# Shaping a minibinder against a DUF4440 protein

The target is a DUF4440 domain-containing protein from Ditylenchus destructor.

Target sequence: MPLSQTEIDSLINDFIEKFDQGMAKHDAKALAELYHPHATFVTTGVKCDYGREAILKALKLFLESVPPLFKMHPELNVEAGNGEYLITRGYYTWKDATKRPYEIIFKKGSDGKYLAYHDEMGV

Starting minibinder sequence: MLIQRFKADGDEYLIKVDIDKEEKEISVYVYKKDENGKDVLLFDFELDISDEEQFEKEFFKTVRKKKKENGISDMAVFVILMIVVDYAEEYYNQ

Computed backbone of the complex, before any changes:
């Protein structure tokens, strides 16, 4: 059975809440745990970081750069492969209200939990 | 020496990073492309790179200062931090 839109939205909002909380607490380790061990983290036009170790380093530098009031704003949430993947597209903001795009693809694990598998952010 | 171009928040940049192994010093030059397509130096600085922890502490502090003084965006800062830290890691891993 494919996921309902309500189920898709709920799963993605749970991730967003955890990510926003991790940013507010400046907790790079908590943020990195939201990613699949083999995930990619792409800073559009700049670099791709592979795996949790590289992603943790990138998140630490992101936290050094980003002012308070970070928030993610989803605009499109969908599923693929009968729930194998979730996809969210939207934008992120902080104090200056500039909208910067993101796209995150989640992969379902054997335990039924979804982790970020590909995360691309516009700069 | 590393020479790299990047875009952030709609602006184009050129960054040059050099490490003098004898002096244990890293030099960073950041240029922004103007309306006419010319690279104009925004700022530069040099830091001691002998100790990795002290270098990163001073580096983050210095970039924040240069951001304030020159008005570059938070995302330009993020990209500068990534490029310079990656390059410095090559030095420390030798």
């Amino acid at each position: 059975m494919p996921l309902s839109q309500t189920e898709i939205d709920s799963l993605i909002n749970d991730f967003i809440e955890k990510f926003d909380q991790g940013m507010a607490k400046h907790d790079a380790k908590a943020l990195a745990e939201l990613y699949h061990p083999h995930a990619t983290f792409v800073t559009t036009g700049v670099k791709c970081d592979y795996g949790r170790e590289a992603i943790l380093k990138a998140l630490k530098l992101f936290l050094e750069s980003v002012p308070p009031l970070f928030k993610m704003h989803p605009e499109l949430n969908v599923e693929a492969g009968n729930g194998e993947y979730l996809i969210t597209r939207g934008y992120y903001t902080w104090k200056d209200a500039t909208k910067r795009p993101y796209e995150i693809i989640f992969k379902k694990g054997s335990d039924g939990k979804y982790l970020a598998y590909h995360d691309e952010m516009g700069v | 020496m590393l020479i790299q171009r990047f875009k952030a928040d709609g602006d184009e940049y050129l960054i040059k990073v050099d490490i003098d192994k004898e002096e244990k010093e890293i030099s960073v030059y950041v240029y922004k492309k103007d309306e006419n397509g010319k690279d104009v130096l925004l700022f530069d600085f040099e830091l001691d790179i002998s100790d990795e922890e002290q270098f990163e502490k001073e580096f983050f502090k210095t970039v924040r200062k240069k951001k304030k003084e020159n008005g570059i965006s938070d995302m330009a800062v993020f990209v500068i931090l990534m490029i310079v830290v990656d390059y410095a890691e090559e030095y420390y891993n030798q």

The site combines hydrophobic target residues, including Val46, Leu61, Phe62, Trp94 and Met121, with the target's charged Lys47, Lys57, Glu64 and Arg100. The binder meets it mainly through helix 2, helped by helix 1 and a loop.

Every structure here is computed rather than measured, as is every verdict on whether binding rises, falls or holds. Each design is made from, and compared with, the best so far, called the template. All mutations are in the binder, and target residues are marked as such.

## Design 1

Problem: Are Asp74 to Ala, Asp86 to Ile and Glu89 to Trp harmful or helpful to the complex?

Solution: Very harmful, the prediction says. In the template's helix 2, Asp74 hydrogen-bonds to target Trp94, while Asp86 and Glu89 form salt bridges with target Lys47 and Lys57. The replacements cannot pair charges, a plausible cost, but the variant has no reliable pose to inspect.

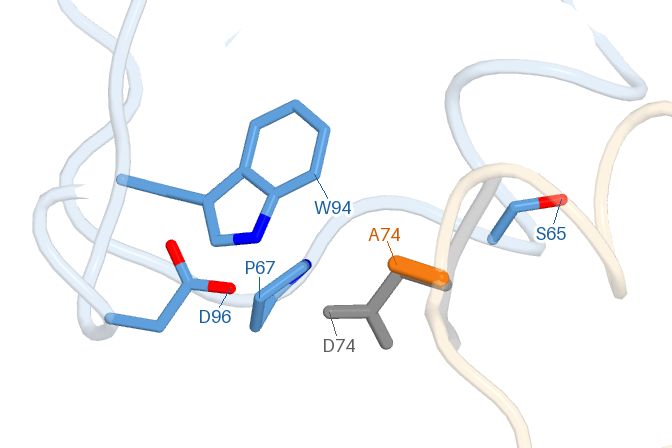
Asp74 (gray) to Ala (orange), overlaid on the template's pose, with target Pro67, Trp94 and Asp96 in blue. Dashes in these pictures mark polar contacts in a single prediction; some don't hold up in repeat predictions, and the text doesn't count them.

## Design 2

Problem: Do Phe6 to Tyr, Phe60 to Leu and Glu89 to Val undermine what the template does well?

Solution: Yes, predicted binding falls sharply. Phe6 in strand 1 only grazes target Val46, whereas Phe60 in helix 1 rests against target Leu61 and Glu64. Valine also removes the charge facing target Lys57. With the variant's placement uncertain, no single cause stands out.

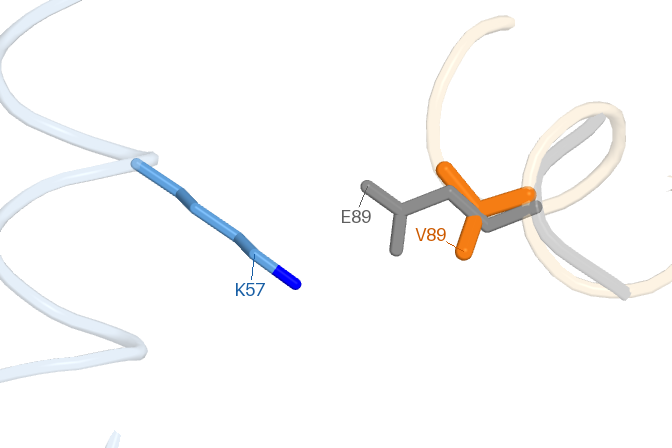
Glu89 to Val beside target Lys57, overlaid on the template's pose.

## Design 3

Problem: Phe59 to Leu, Asp74 to Ala and Met82 to Leu: keep or toss?

Solution: Toss; predicted binding is far worse. Phe59 has no lasting target contact, Asp74 touches target Pro67 and Trp94, and Met82 lies against target Thr43, Lys47 and Leu61. No dependable pose emerges, so the loss goes unexplained.

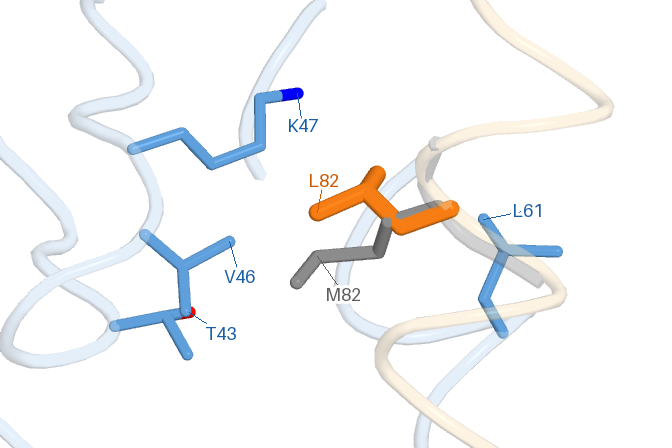
Met82 to Leu among target Thr43, Lys47 and Leu61, overlaid on the template's pose.

## Design 4

Problem: With Phe60 to Arg, Val77 to Tyr and Val85 to Tyr, does the binder retain less affinity?

Solution: Yes, it is predicted to retain less. Arg60 gains a salt bridge with target Glu64 but gives up target Leu61. Tyr77 leans on target Ser65, and Tyr85 keeps valine's contact with target Leu61. An extra charge pair and bulkier side chains need not make a better fit.

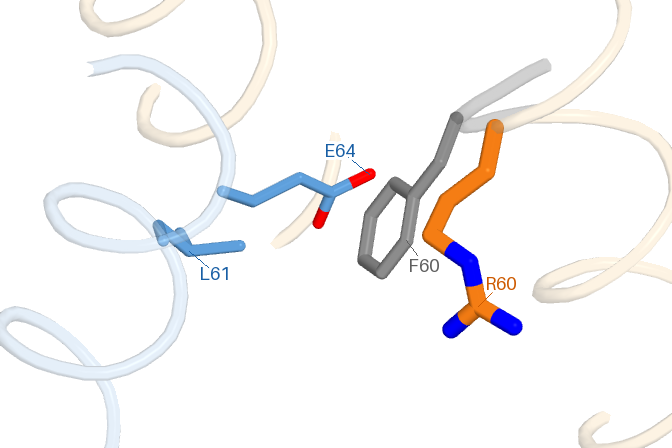
Phe60 to Arg beside target Leu61 and Glu64.

## Design 5

Problem: What verdict describes binding after Glu22 to Lys, Asp74 to Pro, Val79 to Ala and Met82 to Leu?

Solution: Decline, predicted to be steep. Glu22 sits in a loop without steady target contact; the others are interface residues of helix 2. Alanine may cover target Val46 less well than Val79 does, but there is no trustworthy pose to confirm this.

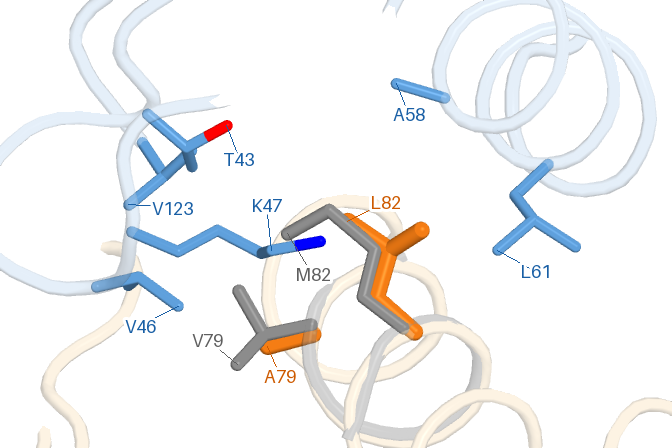
Met82 to Leu and Val79 to Ala near target Thr43, Val46 and Leu61, overlaid on the template's pose.

## Design 6

Problem: Do Phe60 to Ile, Arg64 to Lys and Ala88 to Val harm or help the complex?

Solution: They are predicted to help, and this becomes the template. Binder Lys64 keeps arginine's salt bridge with target Glu64, and also packs against that residue and hydrogen-bonds to its backbone. Ile60 touches target Glu64 but no longer target Leu61, and Val88 makes no steady contact. Elsewhere, Met75 trades target Phe62 for target Tyr92, and Asp74 loses both its hydrogen bond and its closeness to the like-charged target Asp96. The closer fit of Lys64 may contribute, though no mutation is isolated.

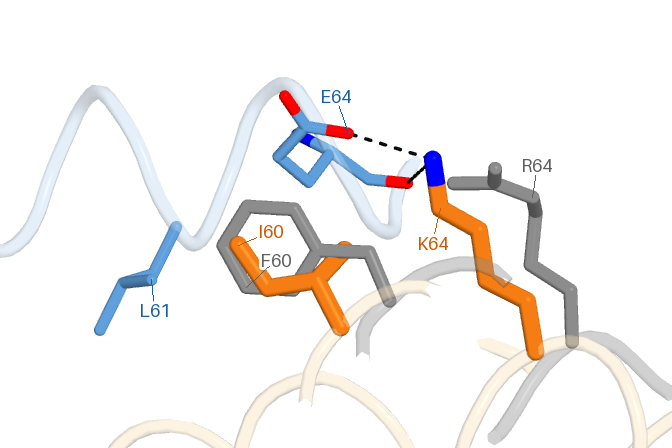
Phe60 to Ile and Arg64 to Lys beside target Leu61 and Glu64.

## Design 7

Problem: Do Val79 to Leu, Ile83 to Val and Glu89 to Asp undermine the template?

Solution: No, predicted binding keeps pace, and the template stays. Leu79 holds target Val46 and reaches target Val123, while the smaller Val83 nearly loses target Val46, so the two may offset each other. Asp89, though shorter, still pairs with target Lys57.

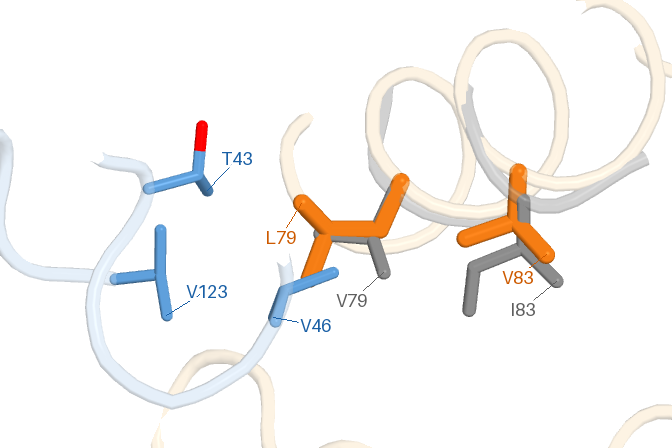
Val79 to Leu and Ile83 to Val near target Val46 and Val123.

## Design 8

Problem: Gln4 to Asp, Met75 to Tyr and Asp86 to Glu: keep or toss?

Solution: Toss; computed binding worsens greatly. Tyr75 keeps target Trp94 and Val123 and hydrogen-bonds to the backbone of target Gly122, but loses target Tyr92. Glu86 preserves the bridge to target Lys47, and position 4 loses only a faint contact. Flexible methionine may suit this aromatic patch better than a rigid ring.

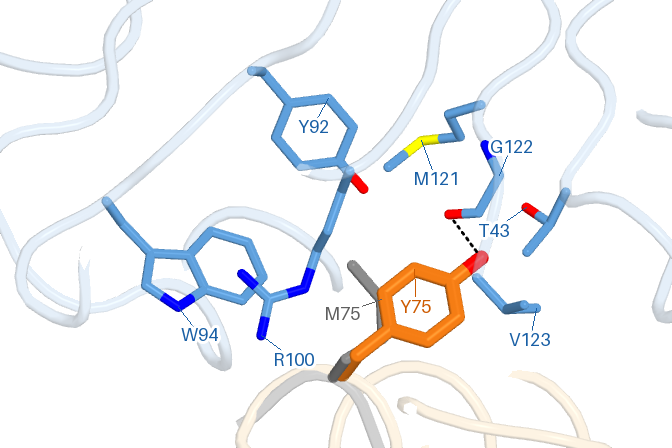
Met75 to Tyr among target Tyr92, Trp94, Gly122 and Val123.

## Design 9

Problem: Do Ala8 to Gln, Asp74 to Gln and Leu81 to Phe leave less affinity than the template has?

Solution: Yes, far less is expected. Ala8 brushes target Val123, Asp74 meets target Pro67 and Trp94, and Leu81 rests on target Leu61. Every replacement is larger, so crowding is possible, but the variant cannot be placed with confidence.

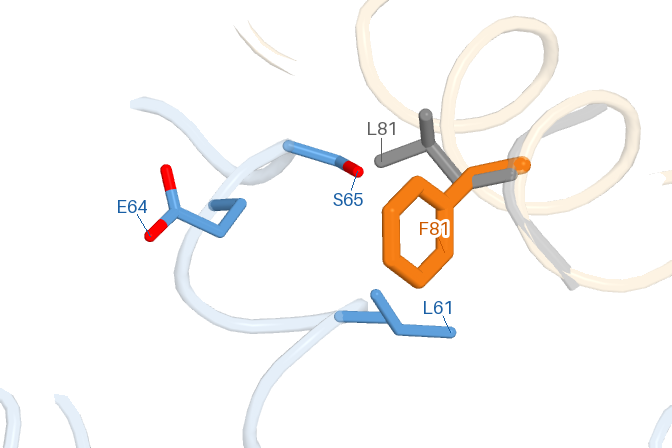
Leu81 to Phe near target Leu61, Glu64 and Ser65, overlaid on the template's pose.

## Design 10

Problem: What follows from Asp74 to Thr, Leu81 to Trp and Val85 to Asn?

Solution: Decline, and a large one in the prediction. Thr74 swaps target Pro67 for target Ser65. Trp81 spreads from target Leu61 onto target Glu64 and Ser65, while Ile60 loses its packing and binder Lys64 its hydrogen bond. Polar Asn85 scarcely reaches target Leu61. The large ring may disturb helix 1 while asparagine thins the hydrophobic cover.

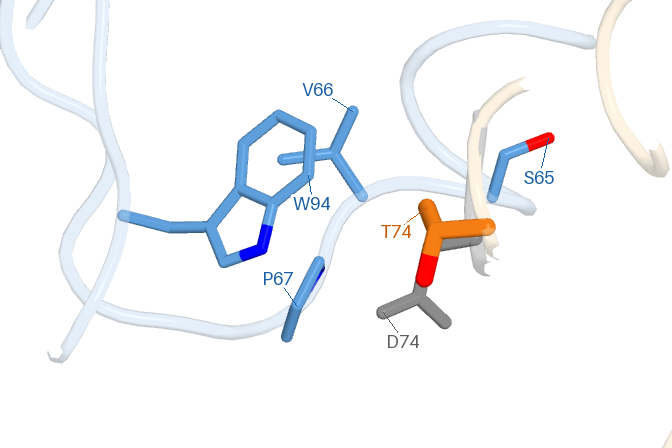
Asp74 to Thr near target Ser65, Pro67 and Trp94.

## Design 11

Problem: Are Lys64 to Arg, Val77 to His, Phe78 to Thr and Glu89 to Trp harmful or helpful?

Solution: Severely harmful, as modelled. Small, polar threonine is unlikely to replace Phe78 against target Leu61, Phe62 and Met121, and tryptophan offers no charge for target Lys57. The other mutations alter residues touching target Glu64 and Ser65. Without a reliable pose, blame remains tentative.

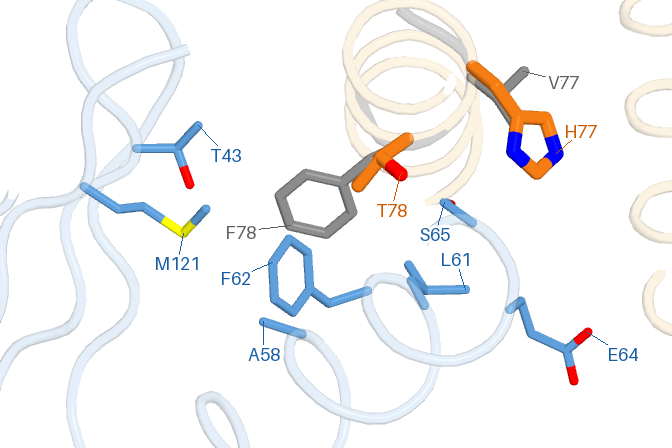
Phe78 to Thr and Val77 to His near target Leu61, Phe62, Ser65 and Met121, overlaid on the template's pose.

## Design 12

Problem: Do Glu46 to Thr, Phe55 to Trp, Met82 to Leu and Glu89 to Asp undermine the template's strengths?

Solution: No, they are predicted to build on them, giving a new template. Leu82 keeps target Thr43 and exchanges target Lys47 for target Ala58, a natural partner for a branched hydrophobe. Asp89 retains the bridge to target Lys57, which Glu56 now joins. Thr46 and Trp55 make no steady target contact. The added bridge may help, but credit cannot be divided. Leu82 also appears in Designs 3 and 5, so its companions evidently matter.

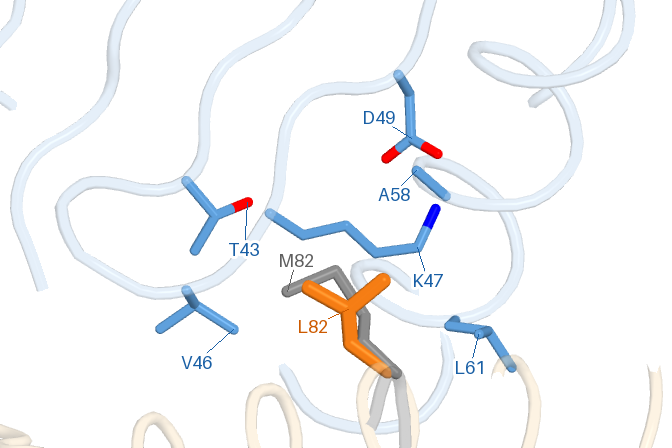
Met82 to Leu among target Thr43, Lys47 and Ala58.

## Design 13

Problem: Leu2 to His, Glu23 to Ala and Asp74 to Pro: keep or toss?

Solution: Either; predicted binding is about the same, so the template stays. Positions 2 and 23 do not engage the target. Pro74 keeps target Pro67 and adds target Trp94, suggesting that this position can do without an acid.

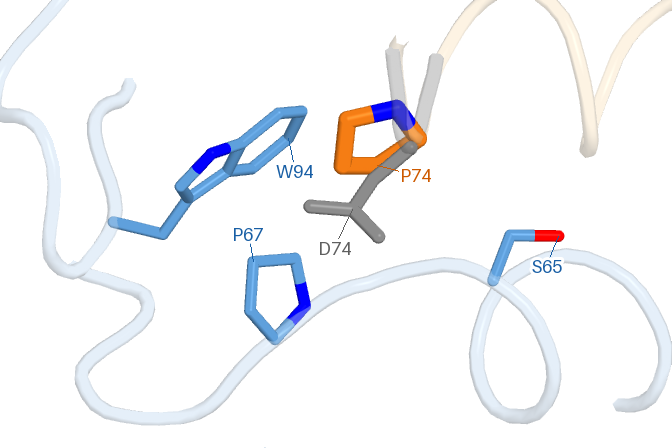
Asp74 to Pro beside target Ser65, Pro67 and Trp94.

## Design 14

Problem: Is less affinity retained with Glu56 to Asp, Phe78 to Leu, Val85 to Phe and Asp89 to Gly?

Solution: Yes, predicted affinity is much lower. Both bridges to target Lys57 vanish. Leu78 keeps target Phe62 but loses target Leu61 and Met121, and the binder shifts, although Phe85 still touches target Leu61. Lost charge pairing and thinner central packing probably both contribute.

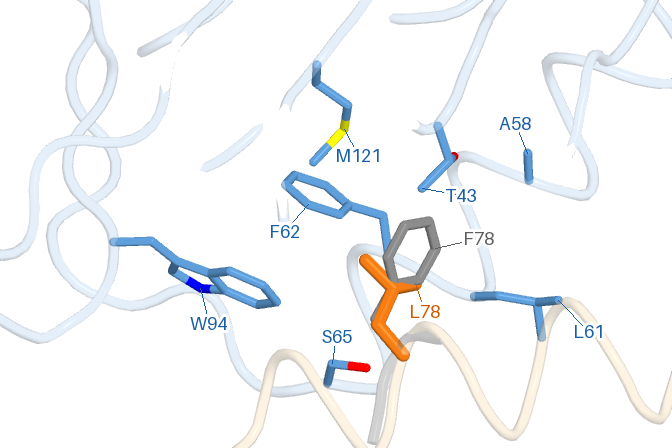
Phe78 to Leu among target Leu61, Phe62 and Met121.

## Design 15

Problem: Which word sums up binding after Asp9 to Leu, Met75 to Ser, Leu82 to Ala and Asp86 to Glu?

Solution: Decline, computed to be severe. Leucine cannot reproduce the salt bridge from Asp9 to target Arg100. Serine and alanine offer little bulk where Met75 meets target Tyr92, Trp94 and Val123 and Leu82 meets target Thr43 and Ala58. These costs are inferred, since no convincing pose emerges.

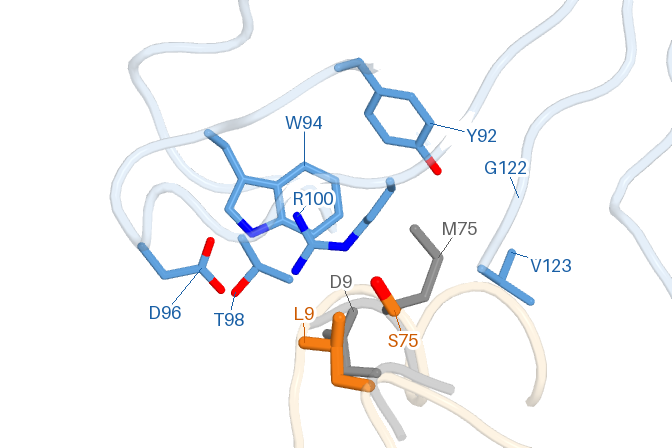
Met75 to Ser and Asp9 to Leu near target Trp94, Arg100 and Val123, overlaid on the template's pose.

## Design 16

Problem: Do Lys7 to Gln, Asp9 to Glu, Ile60 to Lys and Phe78 to Tyr harm or help the complex?

Solution: They are predicted to harm it. Gln7, Glu9 and Lys60 keep their predecessors' main contacts. Tyr78 gains contacts, including a hydrogen bond to target Thr43, but loses target Met121. Meanwhile, Glu56 loses its salt bridge, and binder Lys64 its packing and hydrogen bond with target Glu64. Accommodating the hydroxyl, or another positive charge on helix 1, may unsettle those contacts.

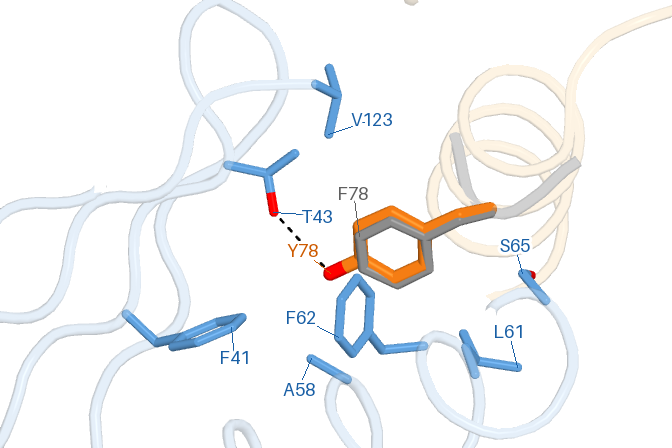
Phe78 to Tyr among target Thr43, Leu61, Phe62 and Val123.

## What the target wants

Design 12 is the best overall, with better predicted binding than the start. It carries Glu46 to Thr, Phe55 to Trp, Phe60 to Ile, Arg64 to Lys, Met82 to Leu, Ala88 to Val and Glu89 to Asp.

Final sequence: MLIQRFKADGDEYLIKVDIDKEEKEISVYVYKKDENGKDVLLFDFTLDISDEEQWEKEFIKTVKKKKKENGISDMAVFVILLIVVDYVDEYYNQ

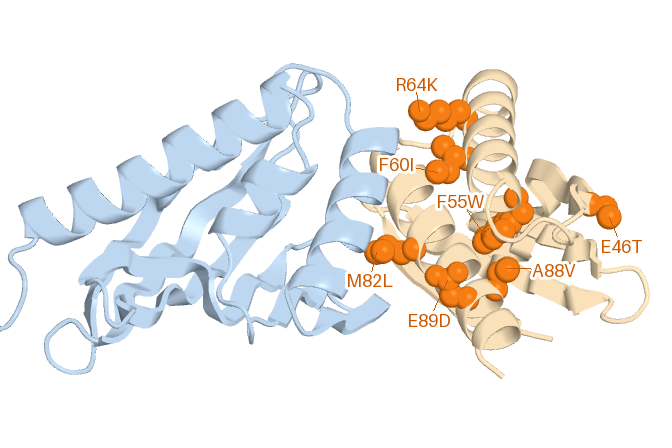
The final complex, with the target pale blue, the binder pale orange and side chains that differ from the start as orange spheres.

The predictions favor a hydrophobic face on helix 2: Phe78 against target Leu61, Phe62 and Met121, flexible Met75 against target Tyr92 and Trp94, and medium-sized aliphatic residues at 79, 81, 82, 83 and 85 covering target Val46, Ala58 and Leu61. Position 74 accepts aspartate or proline.

Around that face, they favor complementary charges: Asp9 for target Arg100, Asp86 for target Lys47, acids at 56 and 89 for target Lys57, and binder Lys64 for target Glu64.

They disfavor removing those acids, shrinking 75 or 78, putting tyrosine at either, or adding aromatic bulk at 81 or 85. Because the mutations all come in groups, each preference is an inference from combinations.